Reading a nanobody interface, mutation by mutation

An isoleucine on a strand lies among the helices and loops of this binding site. It belongs to our target, a Roadblock/LAMTOR2 domain-containing protein from stony corals (Scleractinia). Every structure and binding effect here comes from prediction, and none from measurement.

The target: MDDLDVQAFQASVSKTDVERVLRRIQSHQGVIALMVTNRDGLILRSNLDLNTTRLYAVQYQSLINMTRSAVRELDPQNELCFIRVRNKRHEIMVAPTEDLVLIVVQLIGNVTESVQEAVFE

The starting nanobody: EVQLQASGGGLVQAGGSLRLSCAASGRTSSIVRSAWFRQAPGKEREFVTAIWPSNDIASYTDSVKGRFTISRDNAKNTVYLEMNSLKPEDTAVYYCATVNVYYNSDSGRVKIEIYWGQGTQVTVSS

A model of the two together, with the target as the first chain:
């Protein structure tokens, strides 16, 4: 998933536009989760179970609020576009709009290179 | 824990058809994406197709578009690959895979796991 998908989601004005962008994001090989909430964290769309979705929604709502404040403190005329969080195994894109928050989880690297049974933690 | 069993491979002449199956057992409710990969002799394993169980949206690598169709039967926890107009270049071991995502309440952590089946051989003769 790339920045153009994020920009398209943020520019969406109708339900049909949103659905088209979400389908395009789901076509990416490495994307494994897609969630949409309102600005208060109410879950509107998710391919994950409810408990897992709630965890992502709560954690990233807090992150958005802190990151938006940091952006505005450095330049009051600027605005947060999106957040990309990269860890050892995956990347999470968080994109707020006026009304919605998009959260996308994707795997890092070539999935074929790490084709082994998953390790349980 | 998910166990995957791929089956349905075989020998077929060019232009022919095969249907592969990937049956999942174990913690199948946490499967968020299912996929088929293939590995030809002397080559790296490559992506073929994937499907989202939540809404059946599928994607395909360019070389198989229009010839291969991925589908699933939720009641049987089984994913299918319908292969038509087979070419010798499709000869490979085909592997199914799942991505599982779930919240483990005992650990308080979200788990992301990838499981692979044993492969099934597809051989396409001229």
């Amino acid at each position: 998933m790339d920045d153009l998908d994020v920009q398209a989601f943020q520019a969406s004005v109708s339900k049909t536009d949103v659905e088209r962008v979400l389908r395009r994001i789901q076509s990416h090989q490495g994307v494994i989760a897609l969630m949409v909430t309102n600005r208060d964290g109410l879950i509107l769309r998710s391919n994950l179970d409810l408990n897992t979705t709630r965890l992502y929604a709560v954690q990233y709502q807090s992150l958005i609020n802190m990151t938006r404040s940091a952006v505005r403190e450095l330049d009051p005329q600027n605005e947060l576009c999106f957040i990309r969080v990269r860890n050892k195994r995956h990347e999470i894109m968080v994109a707020p709009t006026e009304d919605l928050v998009l959260i996308v989880v994707q795997l890092i690297g070539n999935v074929t290179e790490s084709v082994q049974e998953a390790v349980f933690e | 824990e998910v166990q995957l069993q791929a089956s349905g491979g075989g020998l077929v002449q060019a232009g022919g058809s095969l249907r592969l199956s990937c049956a999942a057992s174990g913690r199948t409710s946490s499967i968020v994406r299912s996929a088929w990969f293939r590995q030809a002799p002397g080559k790296e394993r490559e992506f073929v197709t994937a499907i989202w169980p939540s809404n059946d949206i599928a994607s395909y690598t360019d070389s198989v578009k229009g010839r291969f169709t991925i589908s699933r039967d939720n009641a049987k926890n089984t994913v299918y690959l319908e292969m038509n107009s087979l070419k010798p270049e499709d000869t490979a071991v085909y592997y199914c895979a799942t991505v599982n995502v779930y919240y483990n309440s005992d650990s308080g952590r979200v788990k992301i796991e990838i499981y692979w089946g044993q492969g099934t051989q597809v051989t396409v003769s001229s």

Numbering runs sequentially along each chain, with no antibody scheme. Mutations are always in the binder, and each design is built on the running best and compared with it.

Q: Should we prioritize a design with glutamate in place of Trp52 and phenylalanine in place of Asn55?

A: No, predicted binding falls sharply. In CDR2, Trp52 hydrogen-bonds to the backbone of target Gln26 and lies against that residue, Val31, Ile32, Ala33 and Asn47. Binder Asn55 also hydrogen-bonds to Gln26. The mutant has no reliable placement, and we cannot apportion the blame.

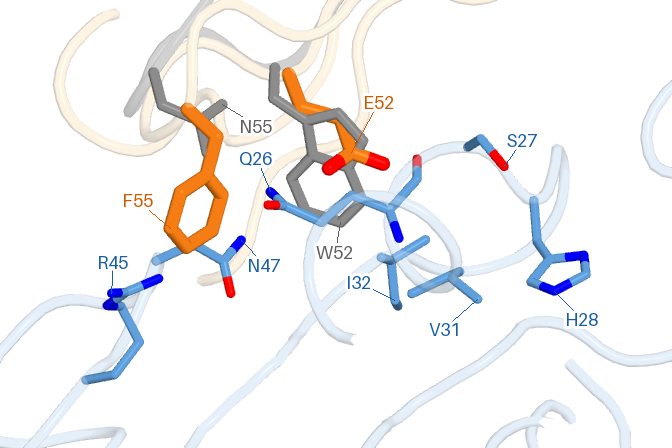
Glutamate in place of Trp52 and phenylalanine in place of Asn55, laid onto the earlier pose near target Gln26 and Asn47, with old side chains gray, new ones orange and target residues blue. Only one of the repeated predictions is pictured each time, with dashes for its possible hydrogen bonds; some don't hold up in repeat predictions, and the text doesn't count them.

Q: What is the binding outcome of leucine in place of Tyr115?

A: A predicted reduction. Neither side chain at this CDR3 position holds a steady contact, so the effect is probably indirect. Binder Ile112 and Ile114 gain packing, but Tyr103 loses its backbone hydrogen bond to target Thr52, and Arg109 its salt bridge to target Glu121.

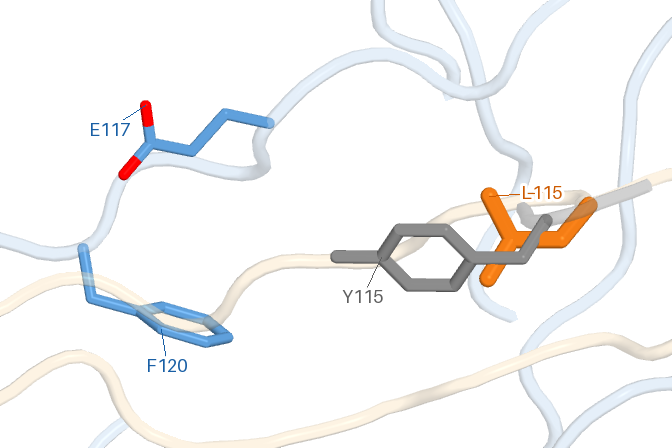
Leucine in place of Tyr115, with target Glu117 and Phe120.

Q: Does tyrosine in place of Trp52 make the association less stable?

A: Yes, far less stable in the prediction, with no dependable pose. Tyrosine is aromatic, but its single ring probably cannot cover the patch around target Val31 and Ile32 while also bonding to the Gln26 backbone.

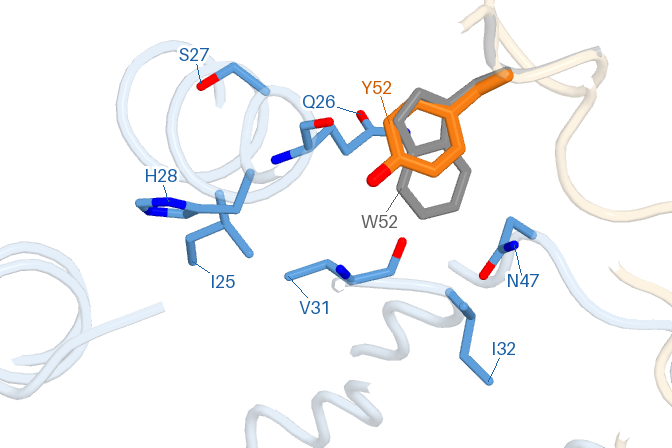
Tyrosine in place of Trp52, laid onto the earlier pose near target Gln26, Val31 and Ile32.

Q: Should we expect isoleucine in place of Trp52 to leave binding intact, or change it?

A: Expect a large change for the worse. Again the binder finds no convincing position. Isoleucine offers neither a broad ring nor a side-chain donor for target Gln26, suggesting that hydrophobicity alone is insufficient.

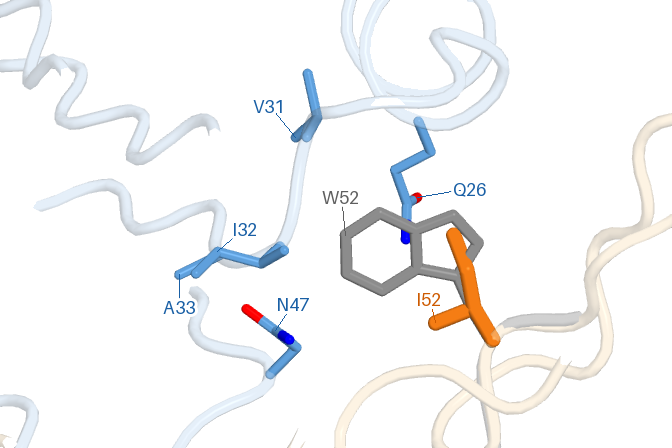
Isoleucine in place of Trp52, laid onto the earlier pose near target Gln26, Ile32 and Ala33.

Q: True or false: asparagine in place of Gly108, with tyrosine in place of Ile114, would cost some binding.

A: False; predicted binding gains, and this becomes the running best. In CDR3, Ile114 only grazes target Leu107 and Gln116, whereas tyrosine rests against Leu107, Val115 and Ala118 and hydrogen-bonds to His90. A ring with a polar tip plausibly suits that mixed surface. Position 108 makes no steady contact either way, and binder Arg109 loses target Glu121. The mutations arrive together, so neither earns sole credit.

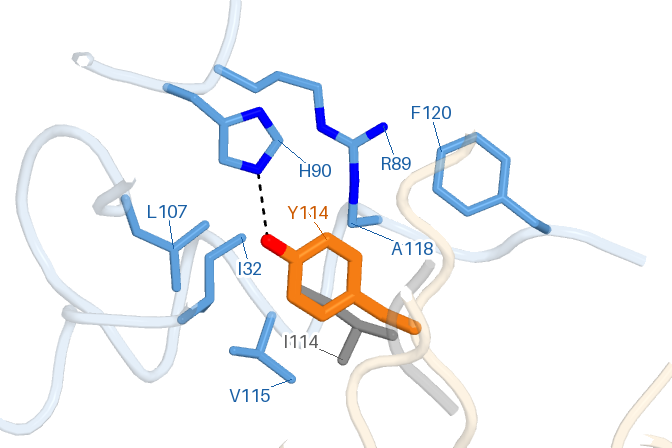
Tyrosine in place of Ile114, with target His90, Leu107, Val115 and Ala118.

Q: Does leucine in place of Asn100 tend to improve or spoil binding?

A: It tends to spoil predicted binding. Neither residue at this CDR3 position engages the target steadily, so the contacts leave the result unexplained.

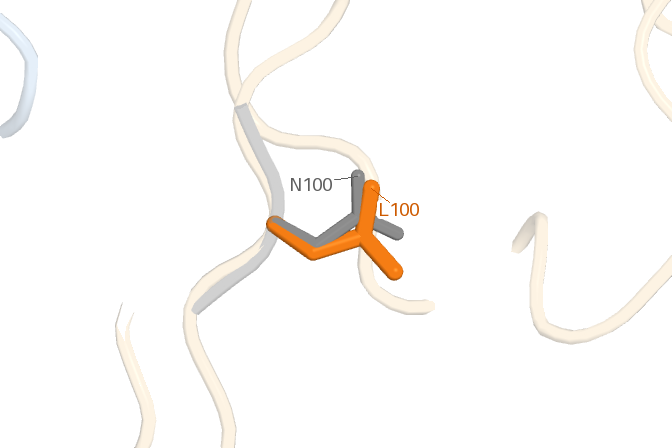
Leucine in place of Asn100, with no target residue close enough to draw.

Q: Is tryptophan in place of Tyr103 worth prioritizing?

A: No, modelled binding drops steeply. This CDR3 residue keeps its backbone hydrogen bond to target Thr52 and its contact with Leu55, but no longer packs against Asn51 or Thr52. The larger ring may fit poorly along this helix, and packing gained by binder Arg33 and Phe37 does not compensate.

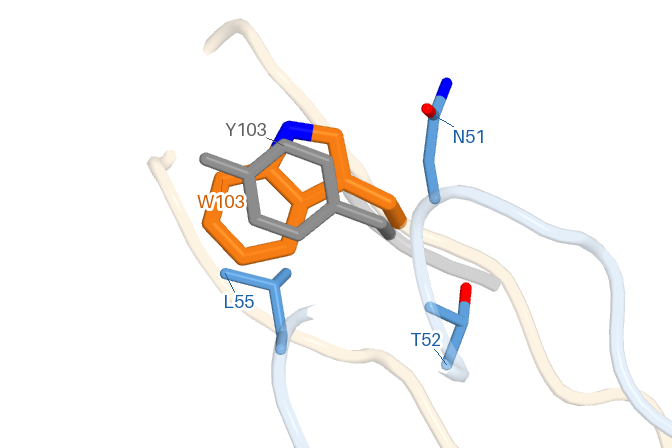
Tryptophan in place of Tyr103, with target Asn51, Thr52 and Leu55.

Q: What comes of alanine in place of Pro53?

A: A predicted improvement, which we carry forward. Neither residue has a steady target contact. Elsewhere, binder Arg33 loses its bond to the target Gln29 backbone, and Phe37 leaves target Thr112, so contacts do not explain the gain. Perhaps removing proline lets CDR2 settle better beside Trp52.

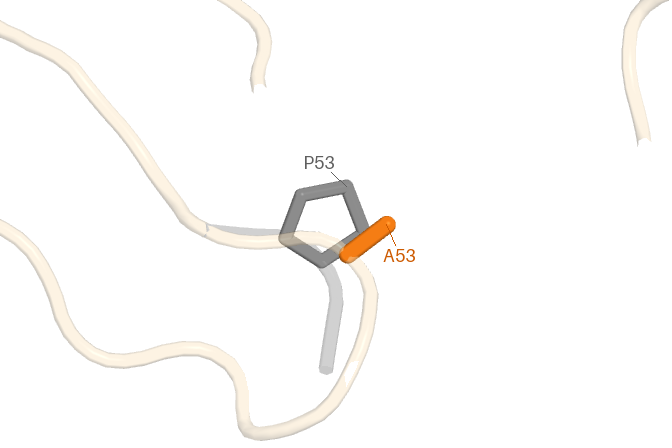
Alanine in place of Pro53, with no target residue within drawing range.

Q: Does aspartate in place of Ile112 destabilize the association?

A: Yes, greatly, by prediction. In CDR3, Ile112 packs against target Ile32 and His90. Aspartate hydrogen-bonds to His90 but gives up that packing, and binder Tyr114 also stops packing on His90. A charge beside nonpolar Ile32 probably costs more than the new bond repays.

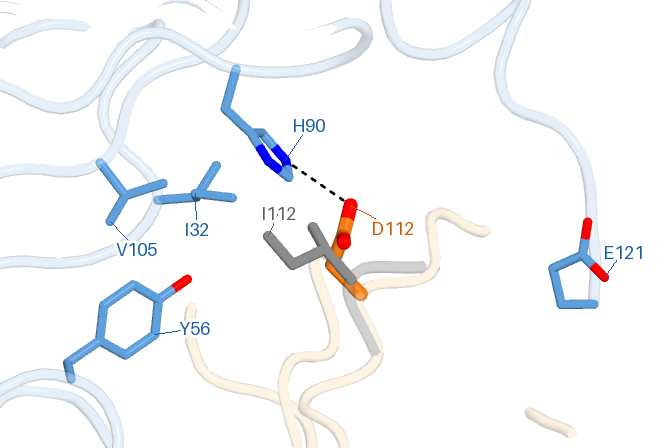
Aspartate in place of Ile112, with target Ile32, Tyr56 and His90.

Q: Will methionine in place of Val99 leave binding intact?

A: No, it changes predicted binding much for the worse. Val99, in CDR3, sits against target Ile32, and with methionine no trustworthy pose emerges. The space may be too tight for a longer chain.

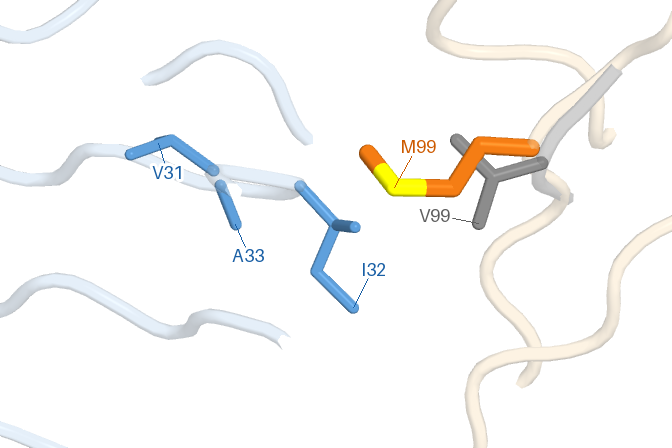
Methionine in place of Val99, laid onto the earlier pose near target Val31, Ile32 and Ala33.

Q: True or false: glutamine in place of Tyr103 would cost binding.

A: False; computed binding rises, and this is the new running best. Glutamine preserves the backbone bond to target Thr52 and the packing on Leu55. Binder Phe37 regains target Thr112, while Tyr114 loses packing on His90. Recalling tryptophan, we might infer that this helix prefers a slimmer, flexible neighbor.

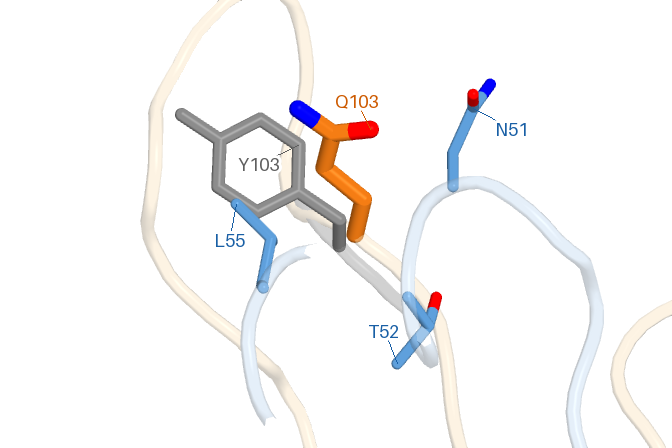
Glutamine in place of Tyr103, with target Asn51, Thr52 and Leu55.

Q: Do leucine in place of Ile112 and glutamate in place of Tyr114 improve or spoil binding?

A: Together they badly spoil predicted binding. Leucine still meets target Ile32 but trades His90 for Val105. Glutamate keeps the His90 hydrogen bond and the Leu107 contact, yet loses Val115 and Ala118. Binder Phe37, Ile57 and Val101 also shed contacts. Reduced nonpolar coverage is a plausible cause, though we cannot separate the mutations.

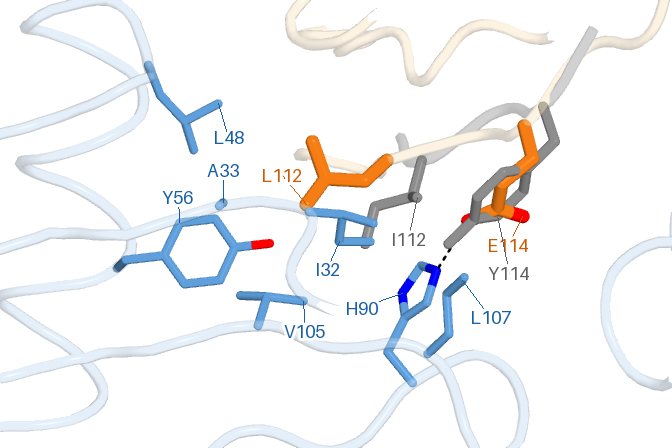
Leucine in place of Ile112 and glutamate in place of Tyr114, with target Ile32, His90, Val105 and Leu107.

Q: Should we prioritize lysine in place of Ser59?

A: No, predicted binding falls. This CDR2 serine touches target Ser27 and hydrogen-bonds to its backbone. Lysine keeps only the touch, suggesting that a short hydroxyl side chain suits this spacing.

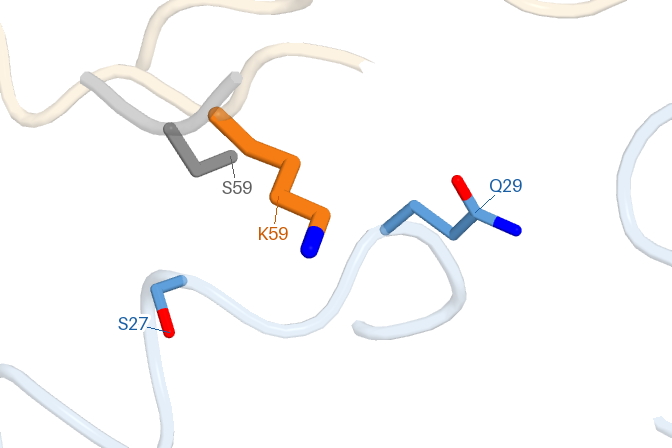
Lysine in place of Ser59, with target Ser27 and Gln29.

Q: What is the outcome of alanine in place of Arg33?

A: A large predicted reduction. From CDR1, Arg33 hydrogen-bonds to the backbone of target Gln26, His28 and Val31, where a helix ends in a loop. Arginine is well suited to donating to such carbonyls. Alanine cannot do so, which probably explains why no reliable pose appears.

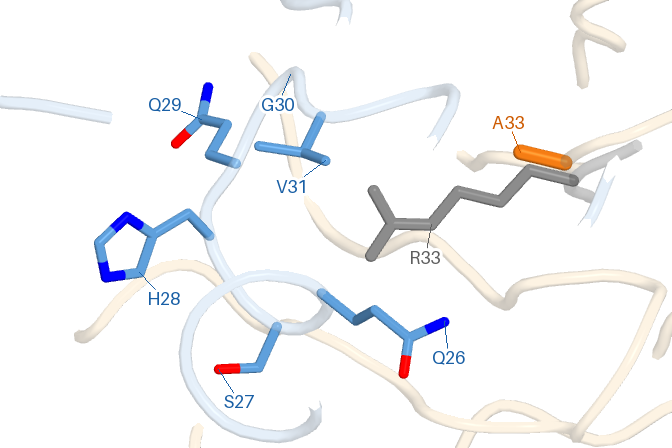
Alanine in place of Arg33, with target Gln26, His28 and Val31.

Q: Do tyrosine in place of Ser59 and lysine in place of Arg109 make the association less stable?

A: Yes, the modelled association weakens. Tyrosine spreads across target Gln26 through Gln29 but forfeits the Ser27 backbone bond. Binder Arg33 swaps its bond from target Gln26 to Gln29, and Phe37 and Ile57 lose contacts. In CDR3, Arg109 only brushes target Leu55, and lysine has no steady contact. The result echoes lysine at position 59, although either mutation could contribute.

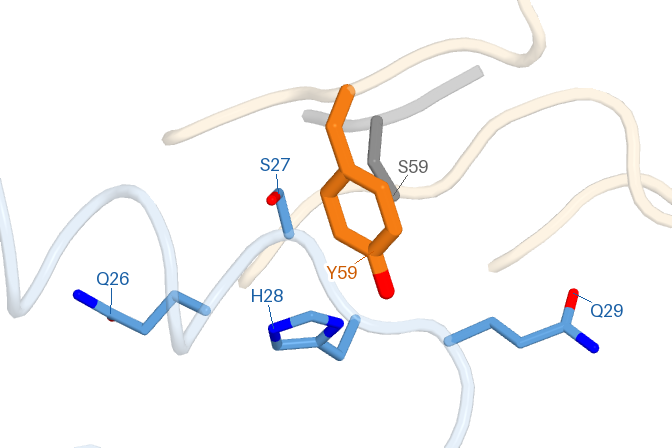
Tyrosine in place of Ser59, with target Gln26, Ser27, His28 and Gln29.

Q: Should we expect alanine in place of Val32 to preserve binding, or change it?

A: Expect it to stay about the same, so the running best keeps valine. This CDR1 residue packs against target Leu48, while alanine merely skims Leu48 and Ile32. The contact appears to contribute little.

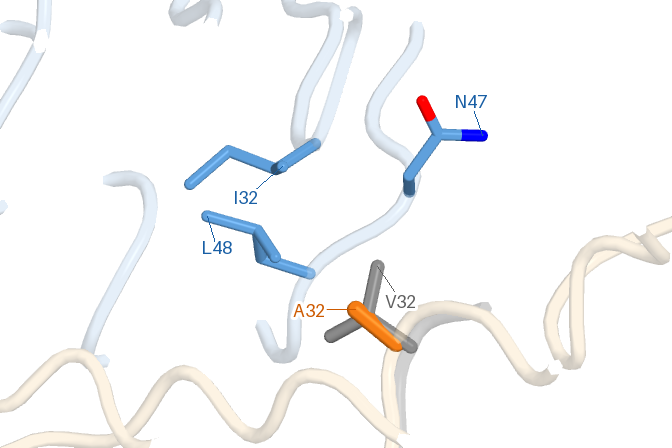
Alanine in place of Val32, with target Ile32, Asn47 and Leu48.

Q: True or false: proline in place of Ile57, with isoleucine in place of Val99, would cost binding.

A: True, some predicted binding is lost. In CDR2, proline keeps the contact with target Arg23 but drops Gln26, while isoleucine at 99 still meets target Ile32. Binder Asp56 gains contacts with target Gln26, Arg45 and Asn47, including a salt bridge to the arginine. However, binder Ser54 loses its packing on Asn47, and Asn55 and Ser59 lose their hydrogen bonds. CDR2 seems to rearrange, but neither mutation is tested alone.

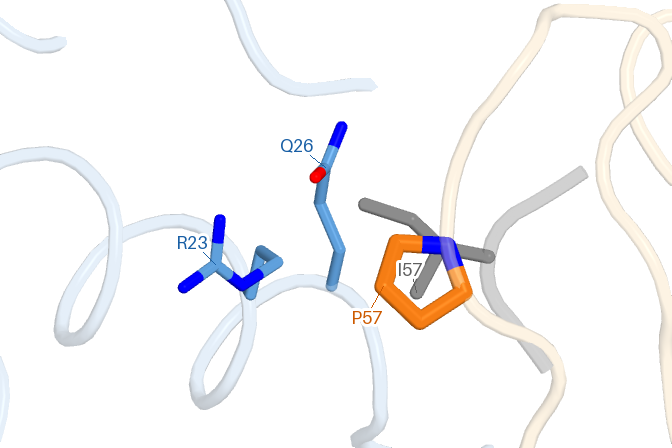
Proline in place of Ile57, with target Arg23 and Gln26.

The overall best carries alanine in place of Pro53, glutamine in place of Tyr103, asparagine in place of Gly108 and tyrosine in place of Ile114. It is predicted to bind far better than the start, with a confidently modelled interface.

Its sequence: EVQLQASGGGLVQAGGSLRLSCAASGRTSSIVRSAWFRQAPGKEREFVTAIWASNDIASYTDSVKGRFTISRDNAKNTVYLEMNSLKPEDTAVYYCATVNVYQNSDSNRVKIEYYWGQGTQVTVSS

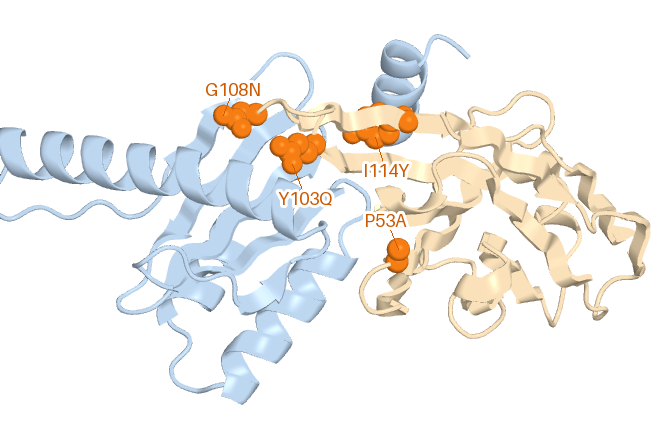
The final complex, with the target pale blue, the binder pale orange and side chains that differ from the start as orange spheres.

What does this target want? The predictions favor binder Trp52 and Arg33, donating hydrogen bonds to the target backbone around Gln26, with Ser59 bonding to the backbone of target Ser27. Around target Ile32, they favor compact, branched nonpolar side chains: Val99 and Ile112. They favor a ring with a polar tip at binder position 114, spanning target His90, Leu107 and Val115, though that tyrosine arrives together with Asn108. They also prefer glutamine at 103, beside target Leu55, and alanine at 53, while binder position 32 tolerates trimming.

The predictions argue against replacing binder Trp52 or Arg33, placing a negative charge at 112, or adding bulk at 59, 99 or 103. They also disfavor leucine at 100 or 115, although neither position holds a steady contact with the target.